# Minibinder design against Mortierella gamma-soluble NSF attachment protein

The target is gamma-soluble NSF attachment protein from Mortierella, possibly a single domain of it.

Target sequence: MEMYRESAELFRSEGDGRSLHATIRQTELLCVLHEYAMAFNLYNEVIIPETQSQEILQYTTRDHILNAILAHLGATHGDWIVFEKDLEMFEEKCSDFHGSRGQSVLRRLAKAMRDHDAVAFQEGCQEFDRLRSGGMVDWQVGMLLGEKRKLEEGDLL

Starting binder sequence: NEIERRIEETKEKIQIMKRLIKEDIANLKQIPKDYIEAVKASGGGKLKEIYEEYAFRYEMALIDYQVDVFLLAFLKARLKRLRAMLAAEQS

All structures and binding effects described here are computed, not measured.

## Trial 1: D64L

Asp64, on the binder's second helix, hydrogen-bonds to target His21 and both packs and forms a salt bridge with target Arg25. Replacing it through D64L is computed to be strongly unfavorable. The variant cannot be placed reliably on the target, probably because leucine offers these polar partners neither a charge nor a hydrogen bond. The starting sequence remains the working design.

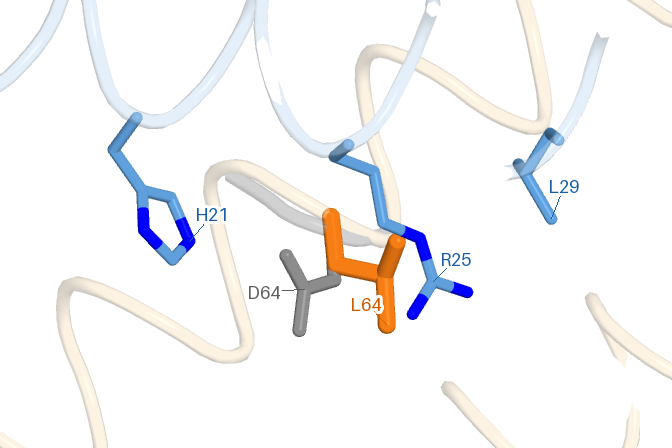
D64L overlaid near target His21, Arg25 and Leu29, with the old side chain gray, the new one orange and target residues blue. The close-ups each come from a single predicted structure, whose polar contacts are dashed; the text counts only contacts that most of the models share.

## Trial 2: R57I

R57I replaces a second-helix arginine that only grazes target Met1. The computed effect is neutral. Ile57 packs against target Met1 and Tyr4, but this peripheral hydrophobic contact seems to add little, and the mutation is not kept.

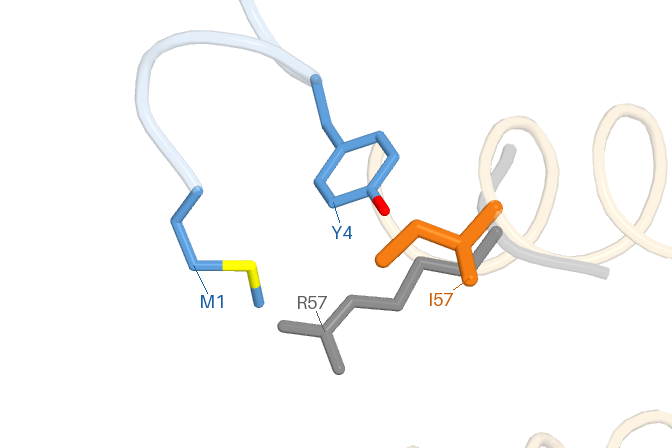
R57I with target Met1 and Tyr4.

## Trial 3: D24Y and D64N

Binder Asp24, on the first helix, and Asp64 both form salt bridges with target Arg25, and Asp64 also hydrogen-bonds to target His21. Together, D24Y and D64N are computed to be unfavorable.

Both new side chains pack against Arg25, and Asn64 preserves the hydrogen bond. Elsewhere, binder Glu53 leaves target Met1 and binder Phe56 leaves target Ala8. Lost charge pairing around Arg25 is a likely cost, though it cannot be assigned to either mutation. Both aspartates stay.

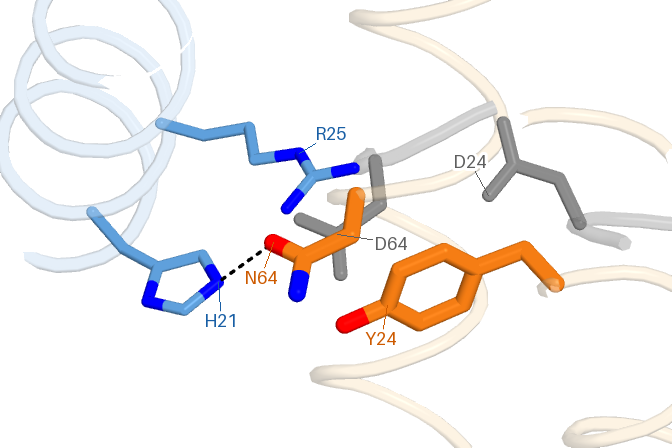
D24Y and D64N with target His21 and Arg25.

## Trial 4: A84E and Q90E

A84E and Q90E add acids near the binder's C-terminus, where neither Ala84 nor Gln90 has a consistent target contact. The pair is computed to be strongly unfavorable and is dropped. No dependable binding mode emerges, a result the original contacts do not explain.

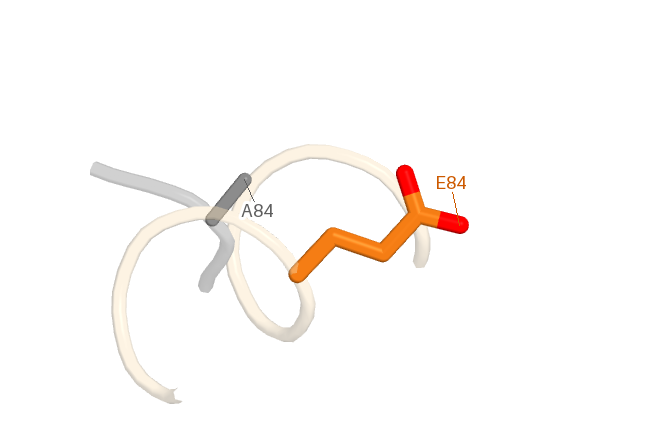
A84E, with no target residue close enough to draw.

## Trial 5: E53V and R78K

On the second helix, E53V replaces a glutamate resting against target Met1, and R78K replaces an arginine salt-bridged to Glu35 in a target loop. The combination is computed to make little difference and is not adopted.

Neither new residue holds a target contact. Binder Phe56 leaves target Tyr4 and Ala8, and the Asp64 salt bridge disappears. Meanwhile, binder Met17 gains packing on target Leu29, and binder Glu59 on target Arg18. The lost contacts may be dispensable or offset by these gains.

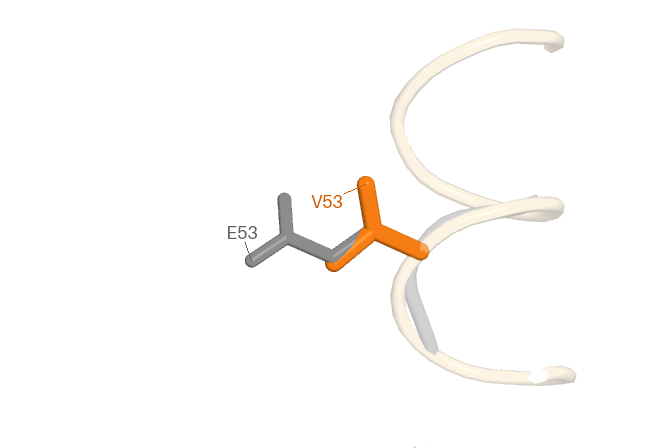
E53V in overlay, with no target residue within drawing range.

## Trial 6: F56W and D64Q

Binder Phe56 lies against target Tyr4 and Ala8, while Asp64 engages target His21 and Arg25. F56W with D64Q is computed to be highly unfavorable, so the working design is unchanged. The modelled placement becomes uncertain. Glutamine is longer than aspartate and uncharged, and tryptophan is bulkier than phenylalanine, so either could disturb the fit.

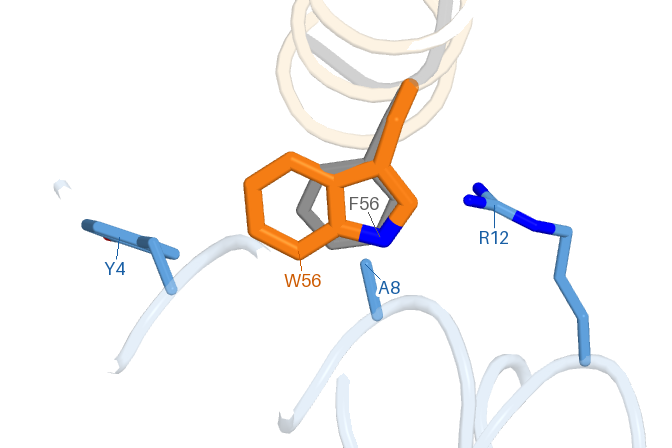
F56W overlaid near target Tyr4, Ala8 and Arg12.

## Trial 7: L20V

L20V shortens a first-helix leucine that makes only glancing contact with target Leu29. This mutation is computed to be favorable and enters the working design.

Val20 packs against Leu29, as does binder Met17, although binder Lys13 loses its hydrogen bond to the backbone of target Leu33 in this model. The smaller hydrophobic side chain may let the helix settle more snugly against the target's leucines.

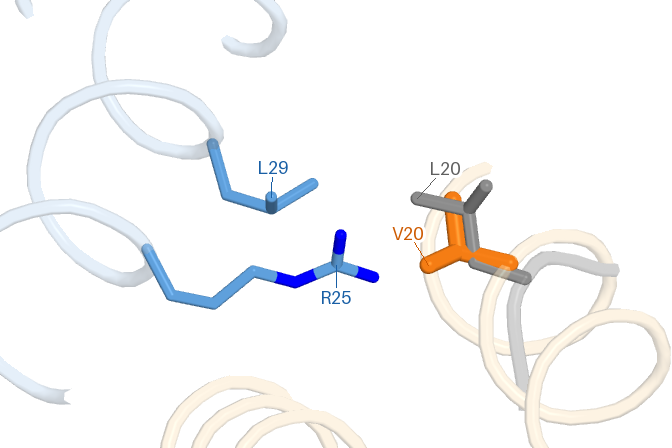
L20V with target Arg25 and Leu29.

## Trial 8: E53L and R78E

In the working design, Glu53 packs against target Met1 and Tyr4, and Arg78 pairs with target Glu35. Introducing E53L and R78E is computed to be neutral, and neither is retained.

Leu53 keeps only the Tyr4 contact, and Glu78 has no regular partner. Binder Glu59 and Asp68 gain packing on target Phe11 and Leu29, respectively, while binder Val20 loses Leu29 and Phe56 loses target Ala8. Tolerance of a charge reversal suggests that the Glu35 salt bridge from position 78 is not essential.

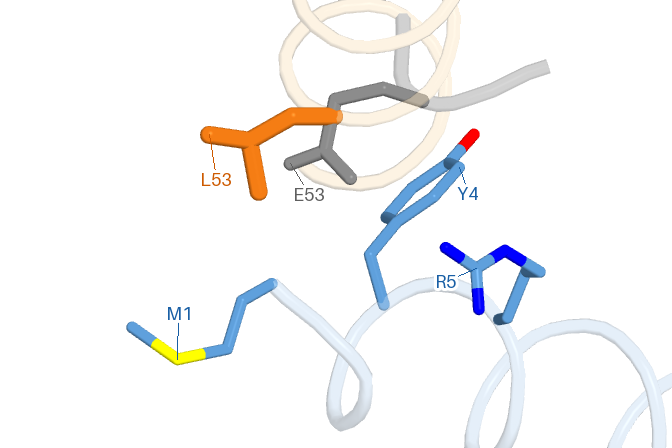
E53L with target Met1, Tyr4 and Arg5.

## Trial 9: E53A

E53A trims the binder glutamate that touches target Met1 and Tyr4. The computed result is essentially unchanged, and Glu53 stays. Ala53 no longer reaches the target, and binder Phe56 loses contact with target Phe11. With valine and leucine also tolerated in paired mutations, position 53 appears to contribute little.

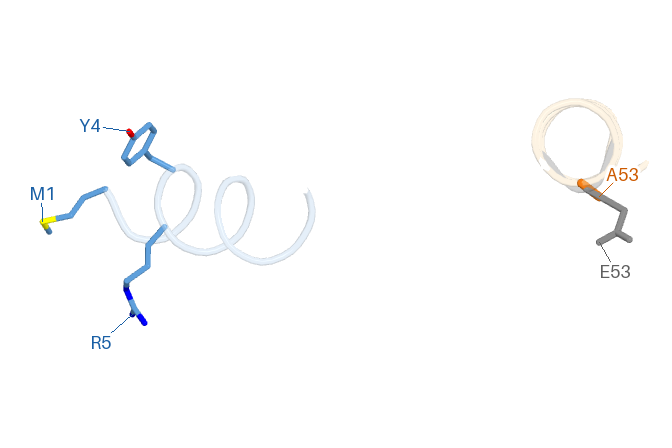
E53A with target Met1, Tyr4 and Arg5.

## Trial 10: K29E and R81K

K29E reverses a charge on the binder's first helix, and R81K exchanges basic residues on the second. Neither original side chain is in steady contact with the target. The pair is computed to be favorable, and both mutations join the working design.

The new residues also stay clear of the target, and binder Phe56 loses its packing on target Ala8. These contacts do not account for the gain, which might reflect overall charge or interactions within the binder.

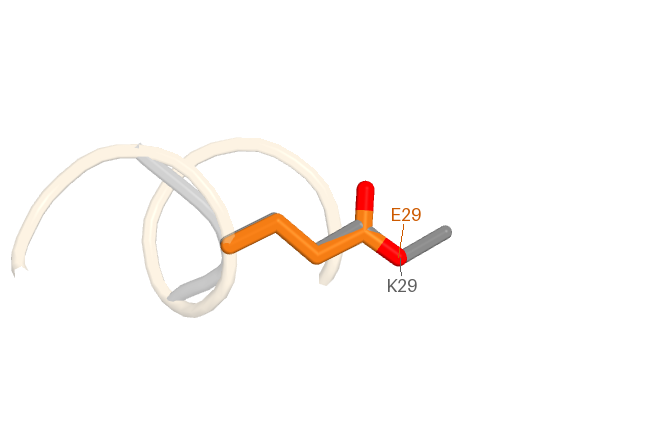
K29E in overlay, with no target residue near enough to show.

## Trial 11: K13H and M17R

Binder Lys13 packs against target Leu33, hydrogen-bonds to its backbone in the current model, and forms a salt bridge with target Glu35. One turn along, Met17 covers target Leu29 and Leu33. K13H and M17R together are computed to be strongly unfavorable and are discarded.

The prediction no longer settles on a convincing complex. Histidine lacks lysine's reach and dependable charge, while arginine brings a charge to a hydrophobic patch. Either could be responsible.

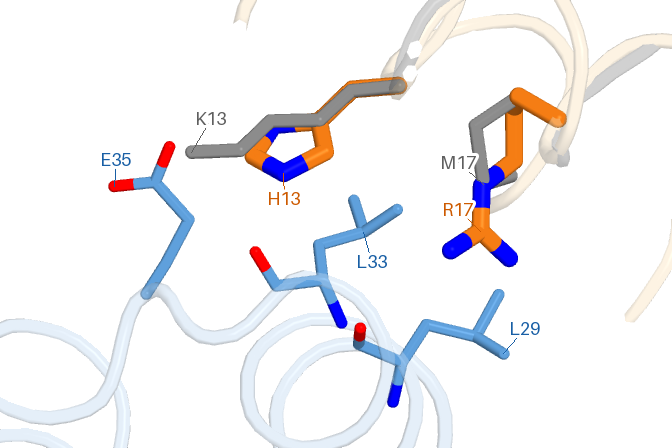
K13H and M17R overlaid near target Leu29, Leu33 and Glu35.

## Trial 12: I63K and D64E

Binder Ile63 nestles against target Arg18, His21 and Ala22, beside Asp64 and its polar contacts with His21 and Arg25. The combination of I63K and D64E is computed to be very unfavorable, leaving the working design as it is.

No reliable binding geometry is found. Lysine would put a positive charge near the target's arginines, and glutamate, though still acidic, may be too long for aspartate's interactions.

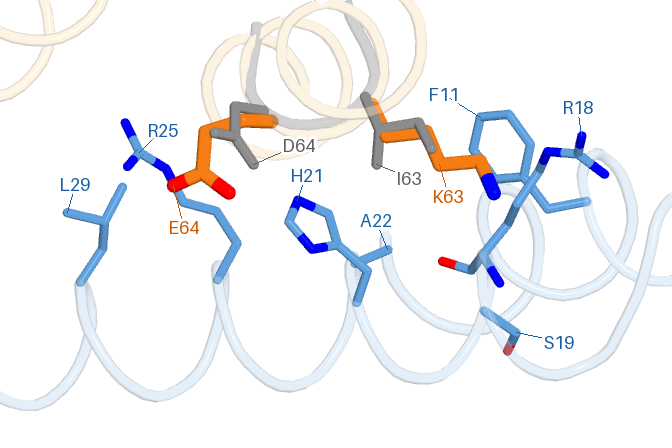
I63K and D64E overlaid on a target site that includes Arg18, His21, Ala22 and Arg25.

## Trial 13: E59D and F70V

E59D shortens a binder glutamate that packs and forms a salt bridge with target Arg18. F70V replaces a phenylalanine with no lasting target contact. Their joint effect is computed to be neutral, and they are not carried forward.

Asp59 keeps the salt bridge without the packing, and Val70 just brushes target Ser7. Either acid seems adequate opposite Arg18.

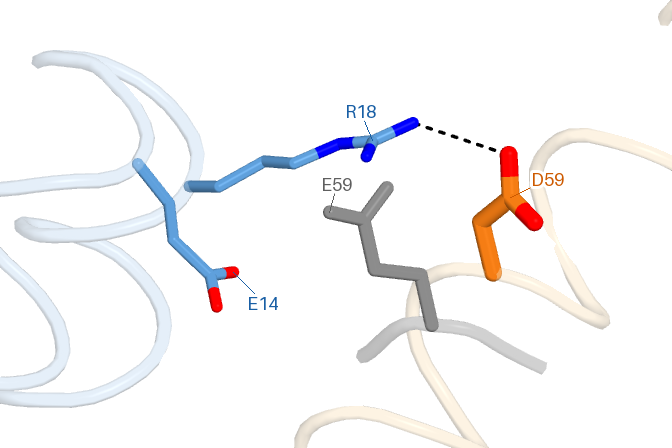
E59D with target Glu14 and Arg18.

## Trial 14: R78Y

R78Y puts an aromatic ring in place of the binder arginine paired with target Glu35. The mutation is computed to be unfavorable, so Arg78 remains.

Tyr78 packs against target Met3, and binder Phe70 meets target Leu10. Salt-bridge loss alone is an unlikely cause, since variants with lysine or glutamate lose it without penalty. The ring may instead encourage a less suitable placement.

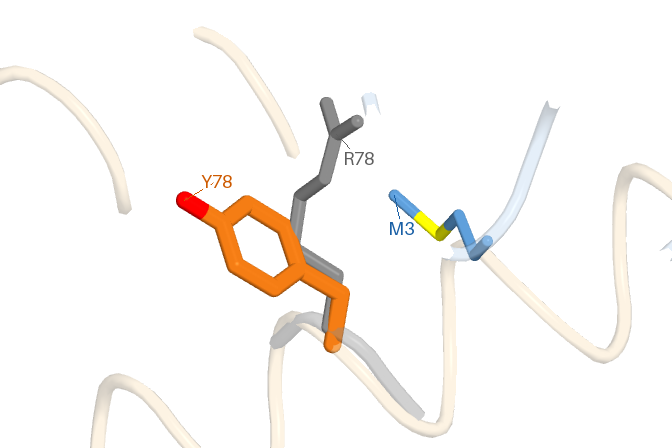
R78Y in overlay with target Met3.

## Trial 15: I63W and Q66F

I63W enlarges the binder residue seated against target Arg18, His21 and Ala22, while Q66F replaces a glutamine that skims target Phe11. This pair is computed to be strongly unfavorable and is set aside.

Trp63 packs against target Phe11 and Ser19 instead, and Phe66 finds no steady partner. Binder Asp64 loses its hydrogen bond to His21, Val67 leaves target Arg25, and Leu71 trades target Leu33 for Leu30. The added bulk probably displaces the second helix, though neither mutation is tested alone.

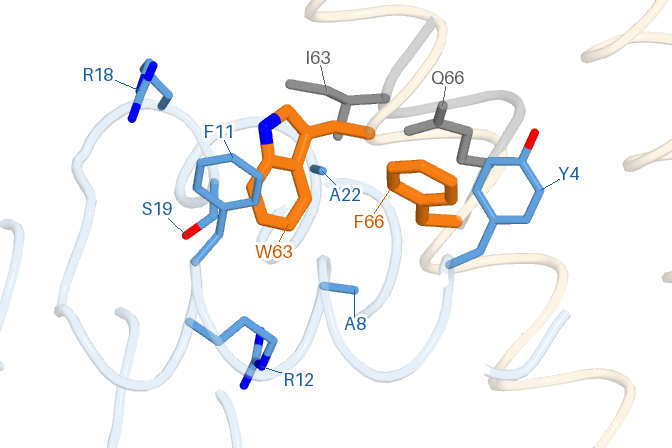
I63W and Q66F with target residues including Phe11, Arg18, Ser19 and Ala22.

## Trial 16: D68A and F70G

D68A removes a second-helix salt bridge to target Arg25, and F70G removes a ring with no consistent target contact. The two mutations are computed to be favorable together and pass into the working design.

Ala68 lightly touches target Leu29, Gly70 has no steady contact, and binder Met17 loses its packing on Leu29. The contacts offer no clear explanation. With binder Asp24 still paired to Arg25, Asp68 may be redundant, and alanine may be a better neighbor for a leucine.

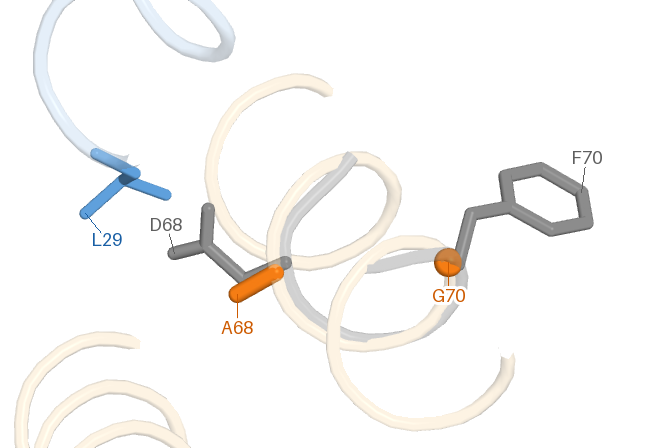
D68A and F70G in overlay with target Leu29.

## Trial 17: L71V and F74V

Binder Leu71 packs against target Leu29, and Phe74 against target Met38. Shrinking both with L71V and F74V is computed to have no appreciable effect, and the working design stands.

Val71 only grazes target Leu29 and Leu33, and Val74 loses Met38. Binder Met17 regains Leu29 as Val20 leaves it, and Asp64 gains a hydrogen bond with Arg25 involving the backbone. This rearrangement may compensate for the lost packing.

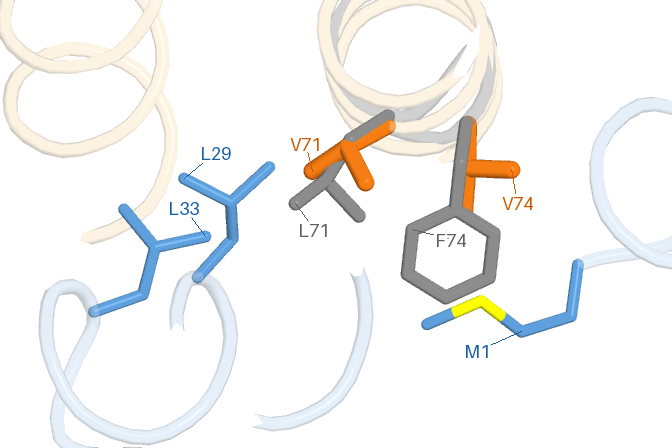
L71V and F74V in overlay with target Met1, Leu29 and Leu33.

## Final design and target preferences

The best design overall carries L20V, K29E, D68A, F70G and R81K. It is computed to be much more favorable than the starting binder, with a confidently predicted interface.

Final binder sequence: NEIERRIEETKEKIQIMKRVIKEDIANLEQIPKDYIEAVKASGGGKLKEIYEEYAFRYEMALIDYQVAVGLLAFLKARLKKLRAMLAAEQS

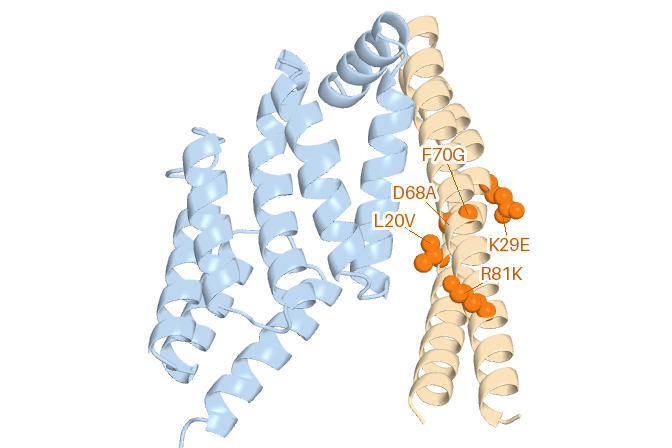
The final complex, with the target pale blue, the binder pale orange and side chains that differ from the start as orange spheres.

The predictions favor acidic binder residues facing the target's helical stretch from Arg18 to Arg25. Glu59 pairs with Arg18, where aspartate also appears acceptable, and Asp24 pairs with Arg25. Asp64 hydrogen-bonds to His21 and packs against Arg25. Every variant replacing it fares worse, although only leucine is tested alone, and its salt bridge is absent from the final model.

Around these polar contacts, the models favor moderately sized hydrophobic side chains. Binder Met60, Ile63 and Val67 cover the target surface around His21 and Ala22. Val20 and Leu71 meet target Leu29, with valine preferred to leucine at position 20. Ile16 and Met17 meet target Leu33, while the long, basic Lys13 reaches both that residue's backbone and Glu35.

Binder positions 53, 57, 71 and 74 appear more forgiving, and the small Ala68 and Gly70 are favored as a pair. The predictions argue against replacing Asp64 or placing tyrosine at 78. On evidence from paired mutations, they also discourage bulk or positive charge at 63, K13H with M17R, and added acids at 84 and 90.